Biochemist: The target is a type II toxin-antitoxin system RelE/ParE family toxin from Methanosarcina: MSFKVLIHPKVFEKVPVDRRDQIKDALQELKDPLPGGNKKEVKGSHKTVYRLRIGDFRILYEIDFERSEVLVFNIITAEQAHKKYNRFK

The starting binder is a nanobody, numbered sequentially along its chain: EVQLVESGGGLVQPGGSLRLSCAASGFTFSDAGMGWFRQAPGQEREFVAWIRASDGATYYSDSAKGRFTISRDNAKNTVYLQMNSLKPEDTGVYFCAKQDYIKGDPGVYYSWGQGTQVTVSS

Predicted starting complex, target first:
Amino acid sequence: MSFKVLIHPKVFEKVPVDRRDQIKDALQELKDPLPGGNKKEVKGSHKTVYRLRIGDFRILYEIDFERSEVLVFNIITAEQAHKKYNRFK
Amino acid sequence: EVQLVESGGGLVQPGGSLRLSCAASGFTFSDAGMGWFRQAPGQEREFVAWIRASDGATYYSDSAKGRFTISRDNAKNTVYLQMNSLKPEDTGVYFCAKQDYIKGDPGVYYSWGQGTQVTVSS
Repeated sequence: MSFKVLIHPKVFEKVPVDRRDQIKDALQELKDPLPGGNKKEVKGSHKTVYRLRIGDFRILYEIDFERSEVLVFNIITAEQAHKKYNRFK
Repeated sequence: EVQLVESGGGLVQPGGSLRLSCAASGFTFSDAGMGWFRQAPGQEREFVAWIRASDGATYYSDSAKGRFTISRDNAKNTVYLQMNSLKPEDTGVYFCAKQDYIKGDPGVYYSWGQGTQVTVSS
């Protein structure tokens, strides 16, 4: 069993309707959440946070190895990611 | 109080091996998920390996897979990281981590040790 991907509806609702299928497909990739390729640890955070890059979006998530869960807590654009975290593109 | 004490770091040539140990106290060791992270100067901590408490399942970063092995000994309250085929990019401070749970908070939190230095240079 791969990881279960959890996302609050409010986070997903931020995605423009015409981009939601692309994001849904990207969320399936998080069933294998470990860093590599388009998945990378976000620098500058005191919590261990990862991002999945998909087009101009960044899906921000945490990995709970003990529960085999991925918690998606935000979906932002590359520009918003630069401004908010100041340390990744 | 939770205490994690890493040891076994040192200076090694590329291709060499090291075995890191993390002695744990202050909690029920067998109930806790444990892992290793590392941090190079000027960089963030990055995930290396994890061993799940319930079933002993292991997870590795891409850079660690095939070269590093995490294990635990519940009788000694100790987690190990066997590192083989070491490369200069493995240089950094290696931290033992224990997953904490905060009631009512689904977030993922860790307790950390002080770290042990691993230096891989020719």

Where do they meet?

Structural biologist: Mainly along the target's Glu62 to Ser68, an acidic stretch running from a strand through a loop. The binder's Phe47, Trp50 and Tyr59 surround target Phe65, while CDR2 and CDR3 converge on target Glu66. Every structure here, and every gain or loss in binding, is a computational estimate rather than a measurement.

Biochemist: Any binding penalty from W50L+R52E? Binder Trp50 and Arg52 both contact target Phe65 and Glu66, and the arginine also hydrogen-bonds to target Ser68.

Structural biologist: Yes, a large predicted penalty, with no reliable pose. Leucine probably covers the phenylalanine less well, and glutamate brings negative charge toward an acidic loop.

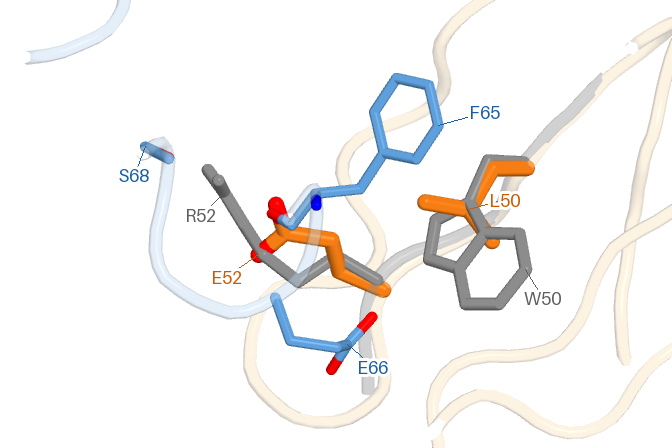
W50L+R52E overlaid on the earlier pose, with old side chains gray, new ones orange, and target Phe65, Glu66 and Ser68 blue. These views use one predicted model apiece and draw its polar contacts as dashes; the text counts only contacts that most of the models share.

Biochemist: Is R52E+Y101T+Y109N a weaker or stronger partner? Besides Arg52, the binder replaces Tyr101, which grazes target Glu66, and Tyr109, which hydrogen-bonds to target Lys47.

Structural biologist: Much weaker, the prediction says, and it cannot be placed with confidence. Repulsion from target Glu66 is again plausible, though the lost tyrosines may contribute.

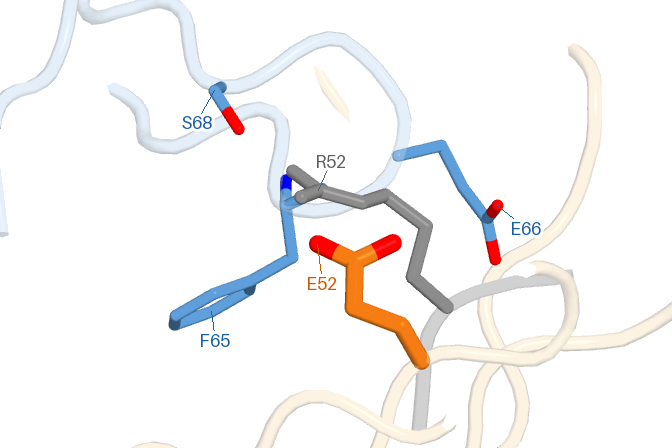
R52E beside target Phe65, Glu66 and Ser68.

Biochemist: Does W50Q+Y59I push affinity up or down? Both original rings rest on target Phe65, and binder Tyr59 also meets target Phe3.

Structural biologist: Far down, as modelled. No convincing complex forms, which suggests that this aromatic patch needs broader cover than glutamine and isoleucine offer.

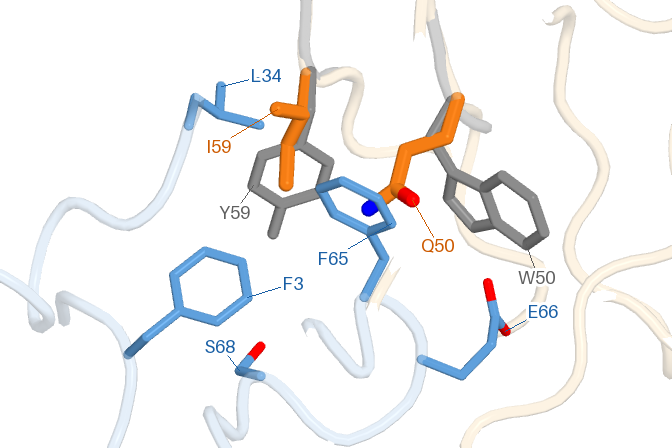
W50Q+Y59I overlaid on the earlier pose, with target Phe3, Phe65 and Glu66.

Biochemist: Any penalty from G33N+A53H+Y109Q? Binder Gly33 brushes target Glu66, Ala53 bonds to that glutamate through its backbone, and Tyr109 lies against target Lys47.

Structural biologist: A heavy one is predicted. With no dependable pose the cause is unclear, although asparagine may need room that glycine leaves free.

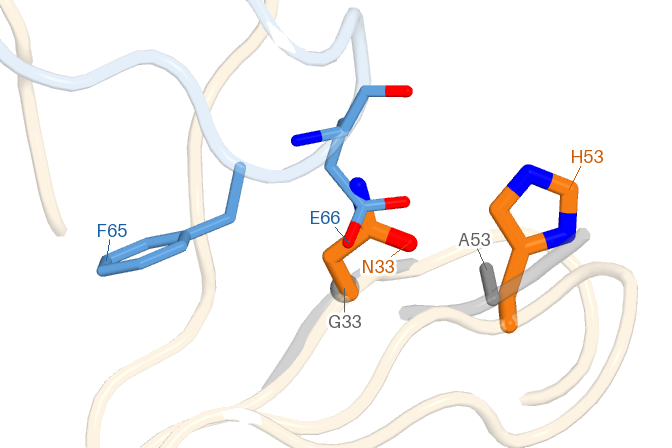
G33N and A53H overlaid on the earlier pose, with target Phe65 and Glu66.

Biochemist: Is G33E+Y109F weaker or stronger? It alters the same neighbors of target Glu66 and Lys47.

Structural biologist: Far weaker by prediction, with its placement unresolved. The new glutamate could crowd and repel target Glu66, while phenylalanine lacks the hydroxyl to bond with the lysine.

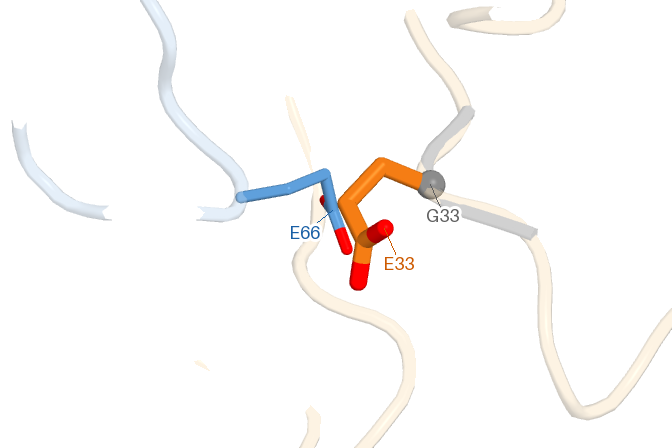
G33E overlaid on the earlier pose, with target Glu66.

Biochemist: Which way does R52Y+G107I move affinity? Binder Arg52 bonds to the target's Ser68 and Phe65 backbone, and binder Gly107 skims target Lys47 and Glu62.

Structural biologist: Sharply down in the calculation, without a trustworthy pose, so the starting design remains the incumbent. Lost positive charge or added bulk could be responsible.

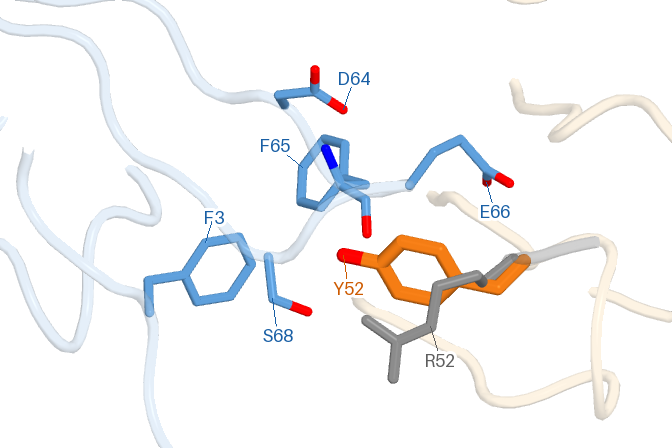
R52Y overlaid on the earlier pose, with target Phe65, Glu66 and Ser68.

Biochemist: Any cost to Q99R+Y109H? Binder Gln99 hydrogen-bonds to target Asp64 and leans on Glu66, while binder Tyr109 holds target Lys47.

Structural biologist: None; it's a predicted bonus, and this becomes the incumbent. Binder Arg99 forms a salt bridge with target Asp64 and still lies against Glu66. That charge pairing probably outweighs both the nearby positive charge of target Arg67 and the faintness of binder His109's contact with the lysine.

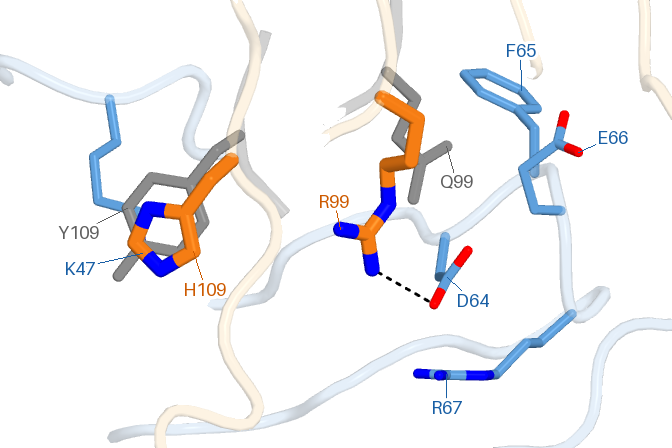
Q99R+Y109H with target Lys47, Asp64, Glu66 and Arg67.

Biochemist: Does R52K+A53H+A57V make a weaker or stronger partner? Binder Arg52 engages target Phe65, Glu66 and Ser68, binder Ala53 has its backbone bond to the glutamate, and Ala57 has no lasting contact.

Structural biologist: Stronger, it appears from the model, and all three carry forward. Binder Lys52 gives up the bond to target Phe65 but keeps the other contacts. Binder His53 adds a side-chain hydrogen bond to target Glu66, and binder Tyr59 gains one to target Ser68. Fuller bonding around the loop may explain the gain.

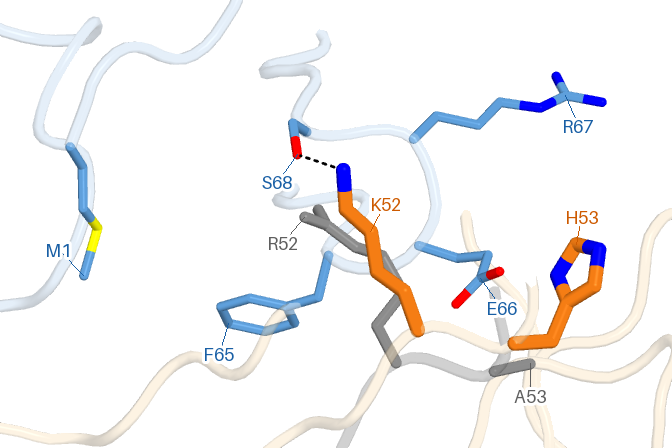
R52K and A53H with target Phe65, Glu66 and Ser68.

Biochemist: Up or down with K52F+Y110V? Binder Lys52 contacts target Glu66 and Ser68, whereas binder Tyr110 only grazes target Ile63 and Phe65.

Structural biologist: Predicted affinity goes far down, and no clear pose emerges. Phenylalanine offers neither lysine's charge nor its hydrogen bond, though the valine may hurt too.

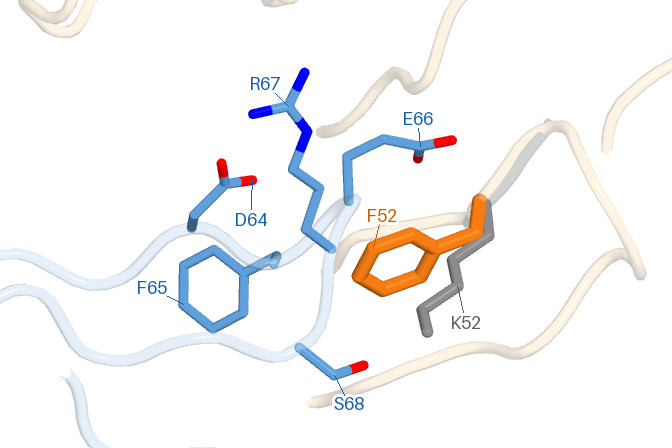
K52F overlaid on the earlier pose, with target Asp64 through Ser68.

Biochemist: Any penalty from R99Q+Y110F? These change the binder's salt-bridge partner for target Asp64 and that lightly engaged tyrosine.

Structural biologist: Yes, a large computed penalty. Binder Gln99 hydrogen-bonds to target Asp64 and binder Phe110 meets target Thr48, but binder Trp50 stops packing against target Glu66, and binder Glu44 loses a bond to the target's Gly44 backbone. The missing salt bridge is probably part of the cause.

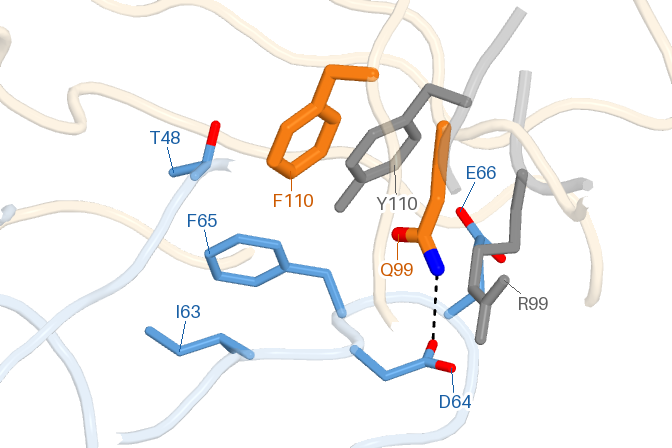
R99Q+Y110F with target Thr48, Asp64 and Glu66.

Biochemist: Is K52R+H53A weaker or stronger? It returns two binder positions touching target Glu66 to their starting residues.

Structural biologist: Weaker, as predicted for this complex. Arginine regains its bond to the target's Phe65 backbone, but alanine holds Glu66 through its backbone alone, and binder Tyr101 leaves target Arg67. Since binder Val57 stays, the lysine and histidine pair seems valuable in itself.

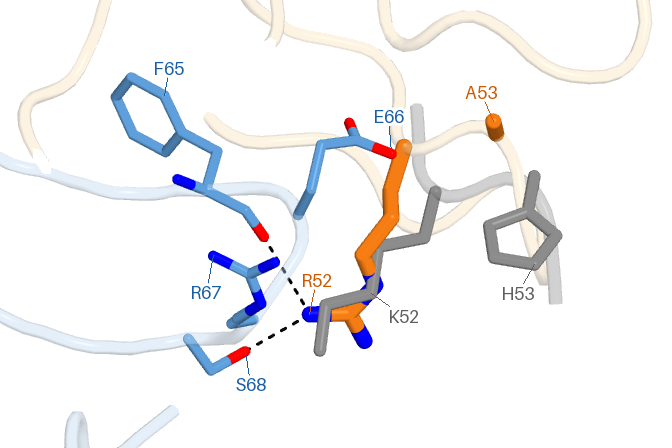
K52R+H53A with target Phe65 through Ser68.

Biochemist: What is your view of G33Y+I51L, up or down? Both binder residues make only glancing contact with target Glu66.

Structural biologist: Steeply down in the prediction, with no settled pose. A tyrosine may not fit in the glycine's space, but its effect cannot be separated from the leucine's.

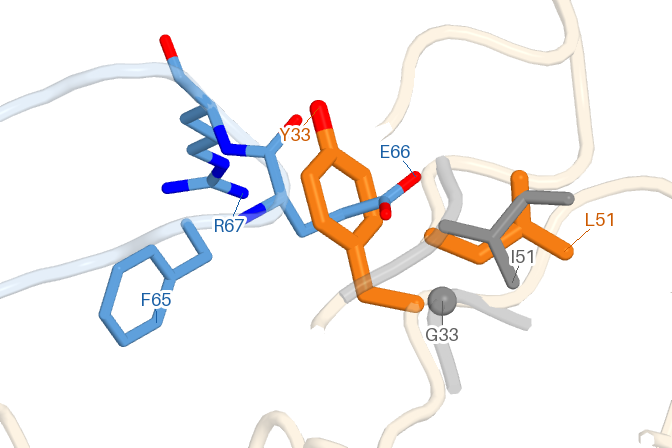
G33Y+I51L overlaid on the earlier pose, with target Phe65, Glu66 and Arg67.

Biochemist: Does A32S+K52R carry a penalty? Binder Ala32 has no persistent contact, and Lys52 touches target Glu66 and Ser68.

Structural biologist: Yes, a large one is expected. Binder Ser32 stays unengaged, while Arg52 keeps the lysine's contacts and also rests on target Phe65. The contacts don't explain this loss.

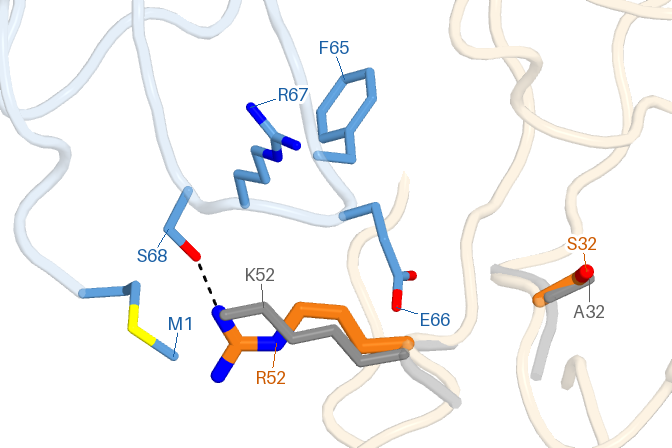
A32S+K52R with target Met1 and Phe65 through Ser68.

Biochemist: Weaker or stronger with G33N+Y59H+G107V? Binder Tyr59 now covers target Met1, Phe3 and Phe65 and bonds to Ser68; both glycines just reach the target.

Structural biologist: Much weaker, according to the model, with no credible placement. Histidine offers less hydrophobic surface, and replacing either glycine could cause crowding or backbone strain.

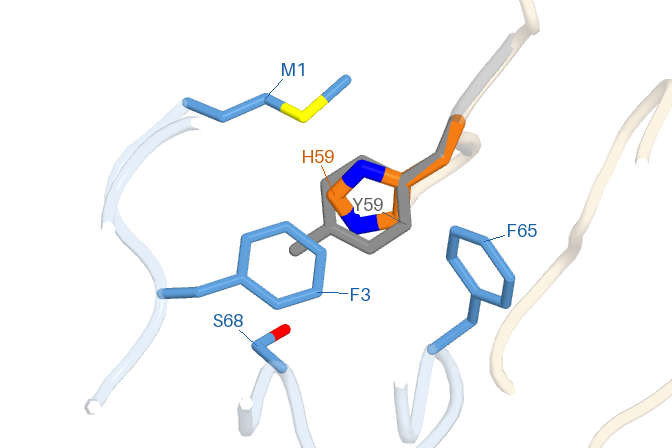
Y59H overlaid on the earlier pose, with target Met1, Phe3, Phe65 and Ser68.

Biochemist: Does Y59R+R99S+Y101T raise or lower affinity? Alongside that same tyrosine, it replaces the binder's partners for target Asp64 and Arg67.

Structural biologist: It lowers the predicted affinity. Binder Arg59 keeps target Met1 and Phe3 but loses Phe65 and Ser68. Binder Ser99 and Thr101 make no stable contacts, and His53 loses its side-chain bond to target Glu66. New packing, including binder Phe37 on target Phe65, apparently fails to compensate.

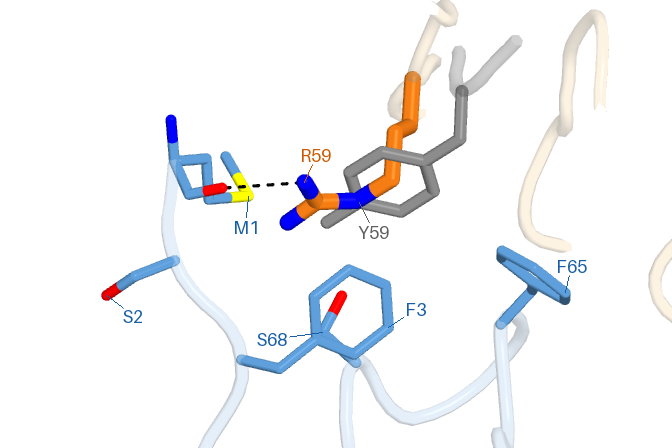
Y59R with target Met1, Phe3, Phe65 and Ser68.

Biochemist: Any penalty from K52R+H53A+G107S? That repeats the reversion beside target Glu66 and changes the binder glycine skimming target Lys47 and Glu62.

Structural biologist: Yes, a modelled penalty. Binder Ser107 hydrogen-bonds to target Lys47, so a small side chain can fit there, but that seems insufficient to offset the reversion.

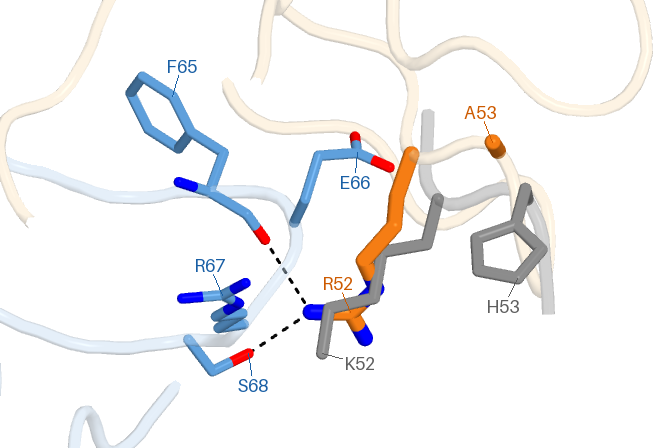
K52R and H53A with target Phe65 through Ser68.

Biochemist: Is S54G+D100T a weaker or stronger partner? Binder Ser54 hardly reaches target Glu66, and binder Asp100 has no regular contact.

Structural biologist: Stronger by prediction, making it the incumbent. Neither new residue holds the target, so contacts offer no explanation. Glycine might ease the CDR2 turn, or removing a negative charge might suit the acidic site.

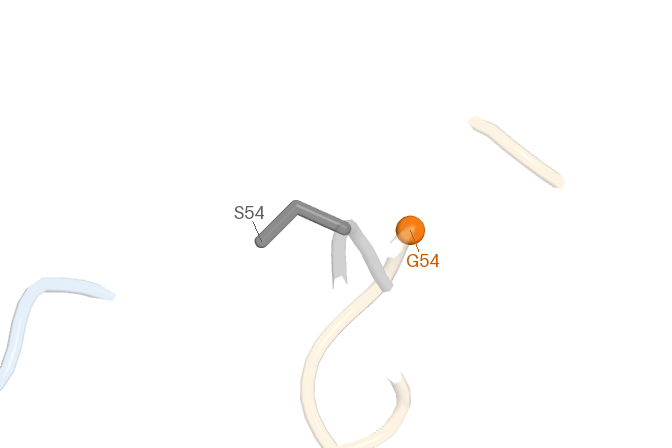
S54G, with no target residue close enough to be drawn.

Biochemist: Would G33R+G107K+V108W send affinity up or down? Binder Val108 lies along target Glu62, Ile63 and Asp64, with a backbone hydrogen bond to Glu62, while the glycines touch the target lightly.

Structural biologist: Far down, the calculation suggests, and the pose is uncertain. Positive charge might suit these acidic surroundings, but such large side chains probably lack room.

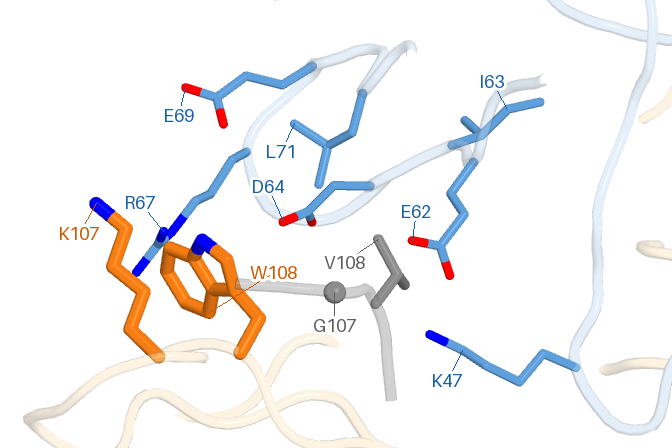
G107K and V108W overlaid on the earlier pose, with target Lys47, Glu62, Ile63, Asp64 and Leu71.

Biochemist: Which design comes out best overall?

Structural biologist: The one carrying R52K+A53H+S54G+A57V+Q99R+D100T+Y109H, with a confidently modelled interface and predicted binding far better than the start: EVQLVESGGGLVQPGGSLRLSCAASGFTFSDAGMGWFRQAPGQEREFVAWIKHGDGVTYYSDSAKGRFTISRDNAKNTVYLQMNSLKPEDTGVYFCAKRTYIKGDPGVHYSWGQGTQVTVSS

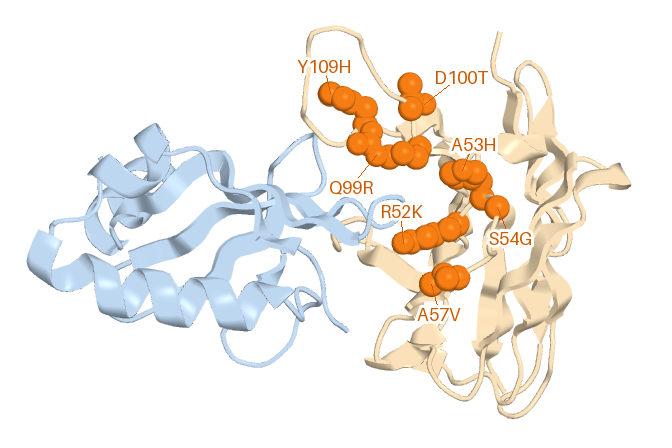
The final complex, with the target pale blue, the binder pale orange, and side chains that differ from the start as orange spheres.

Biochemist: So what does this target want from a binder?

Structural biologist: The predictions favor aromatic cover for target Phe65 and its hydrophobic neighbors, supplied by binder Phe47, Trp50 and Tyr59. They also favor well-placed positive charges and hydrogen-bond donors: binder Arg99 against target Asp64, and binder Lys52 with His53 around target Glu66 and Ser68. The binder's compact Val108 follows the target strand, and its Tyr101 rests on target Arg67.

They disfavor acidic or aromatic residues at binder position 52, and even arginine fares worse there than lysine in the combinations tried. Designs that replace binder Trp50, Tyr59, Arg99 or Gly33, or put anything bulkier than serine at position 107, all lose predicted affinity. Those substitutions always come with others, so each warning about a single position remains an inference.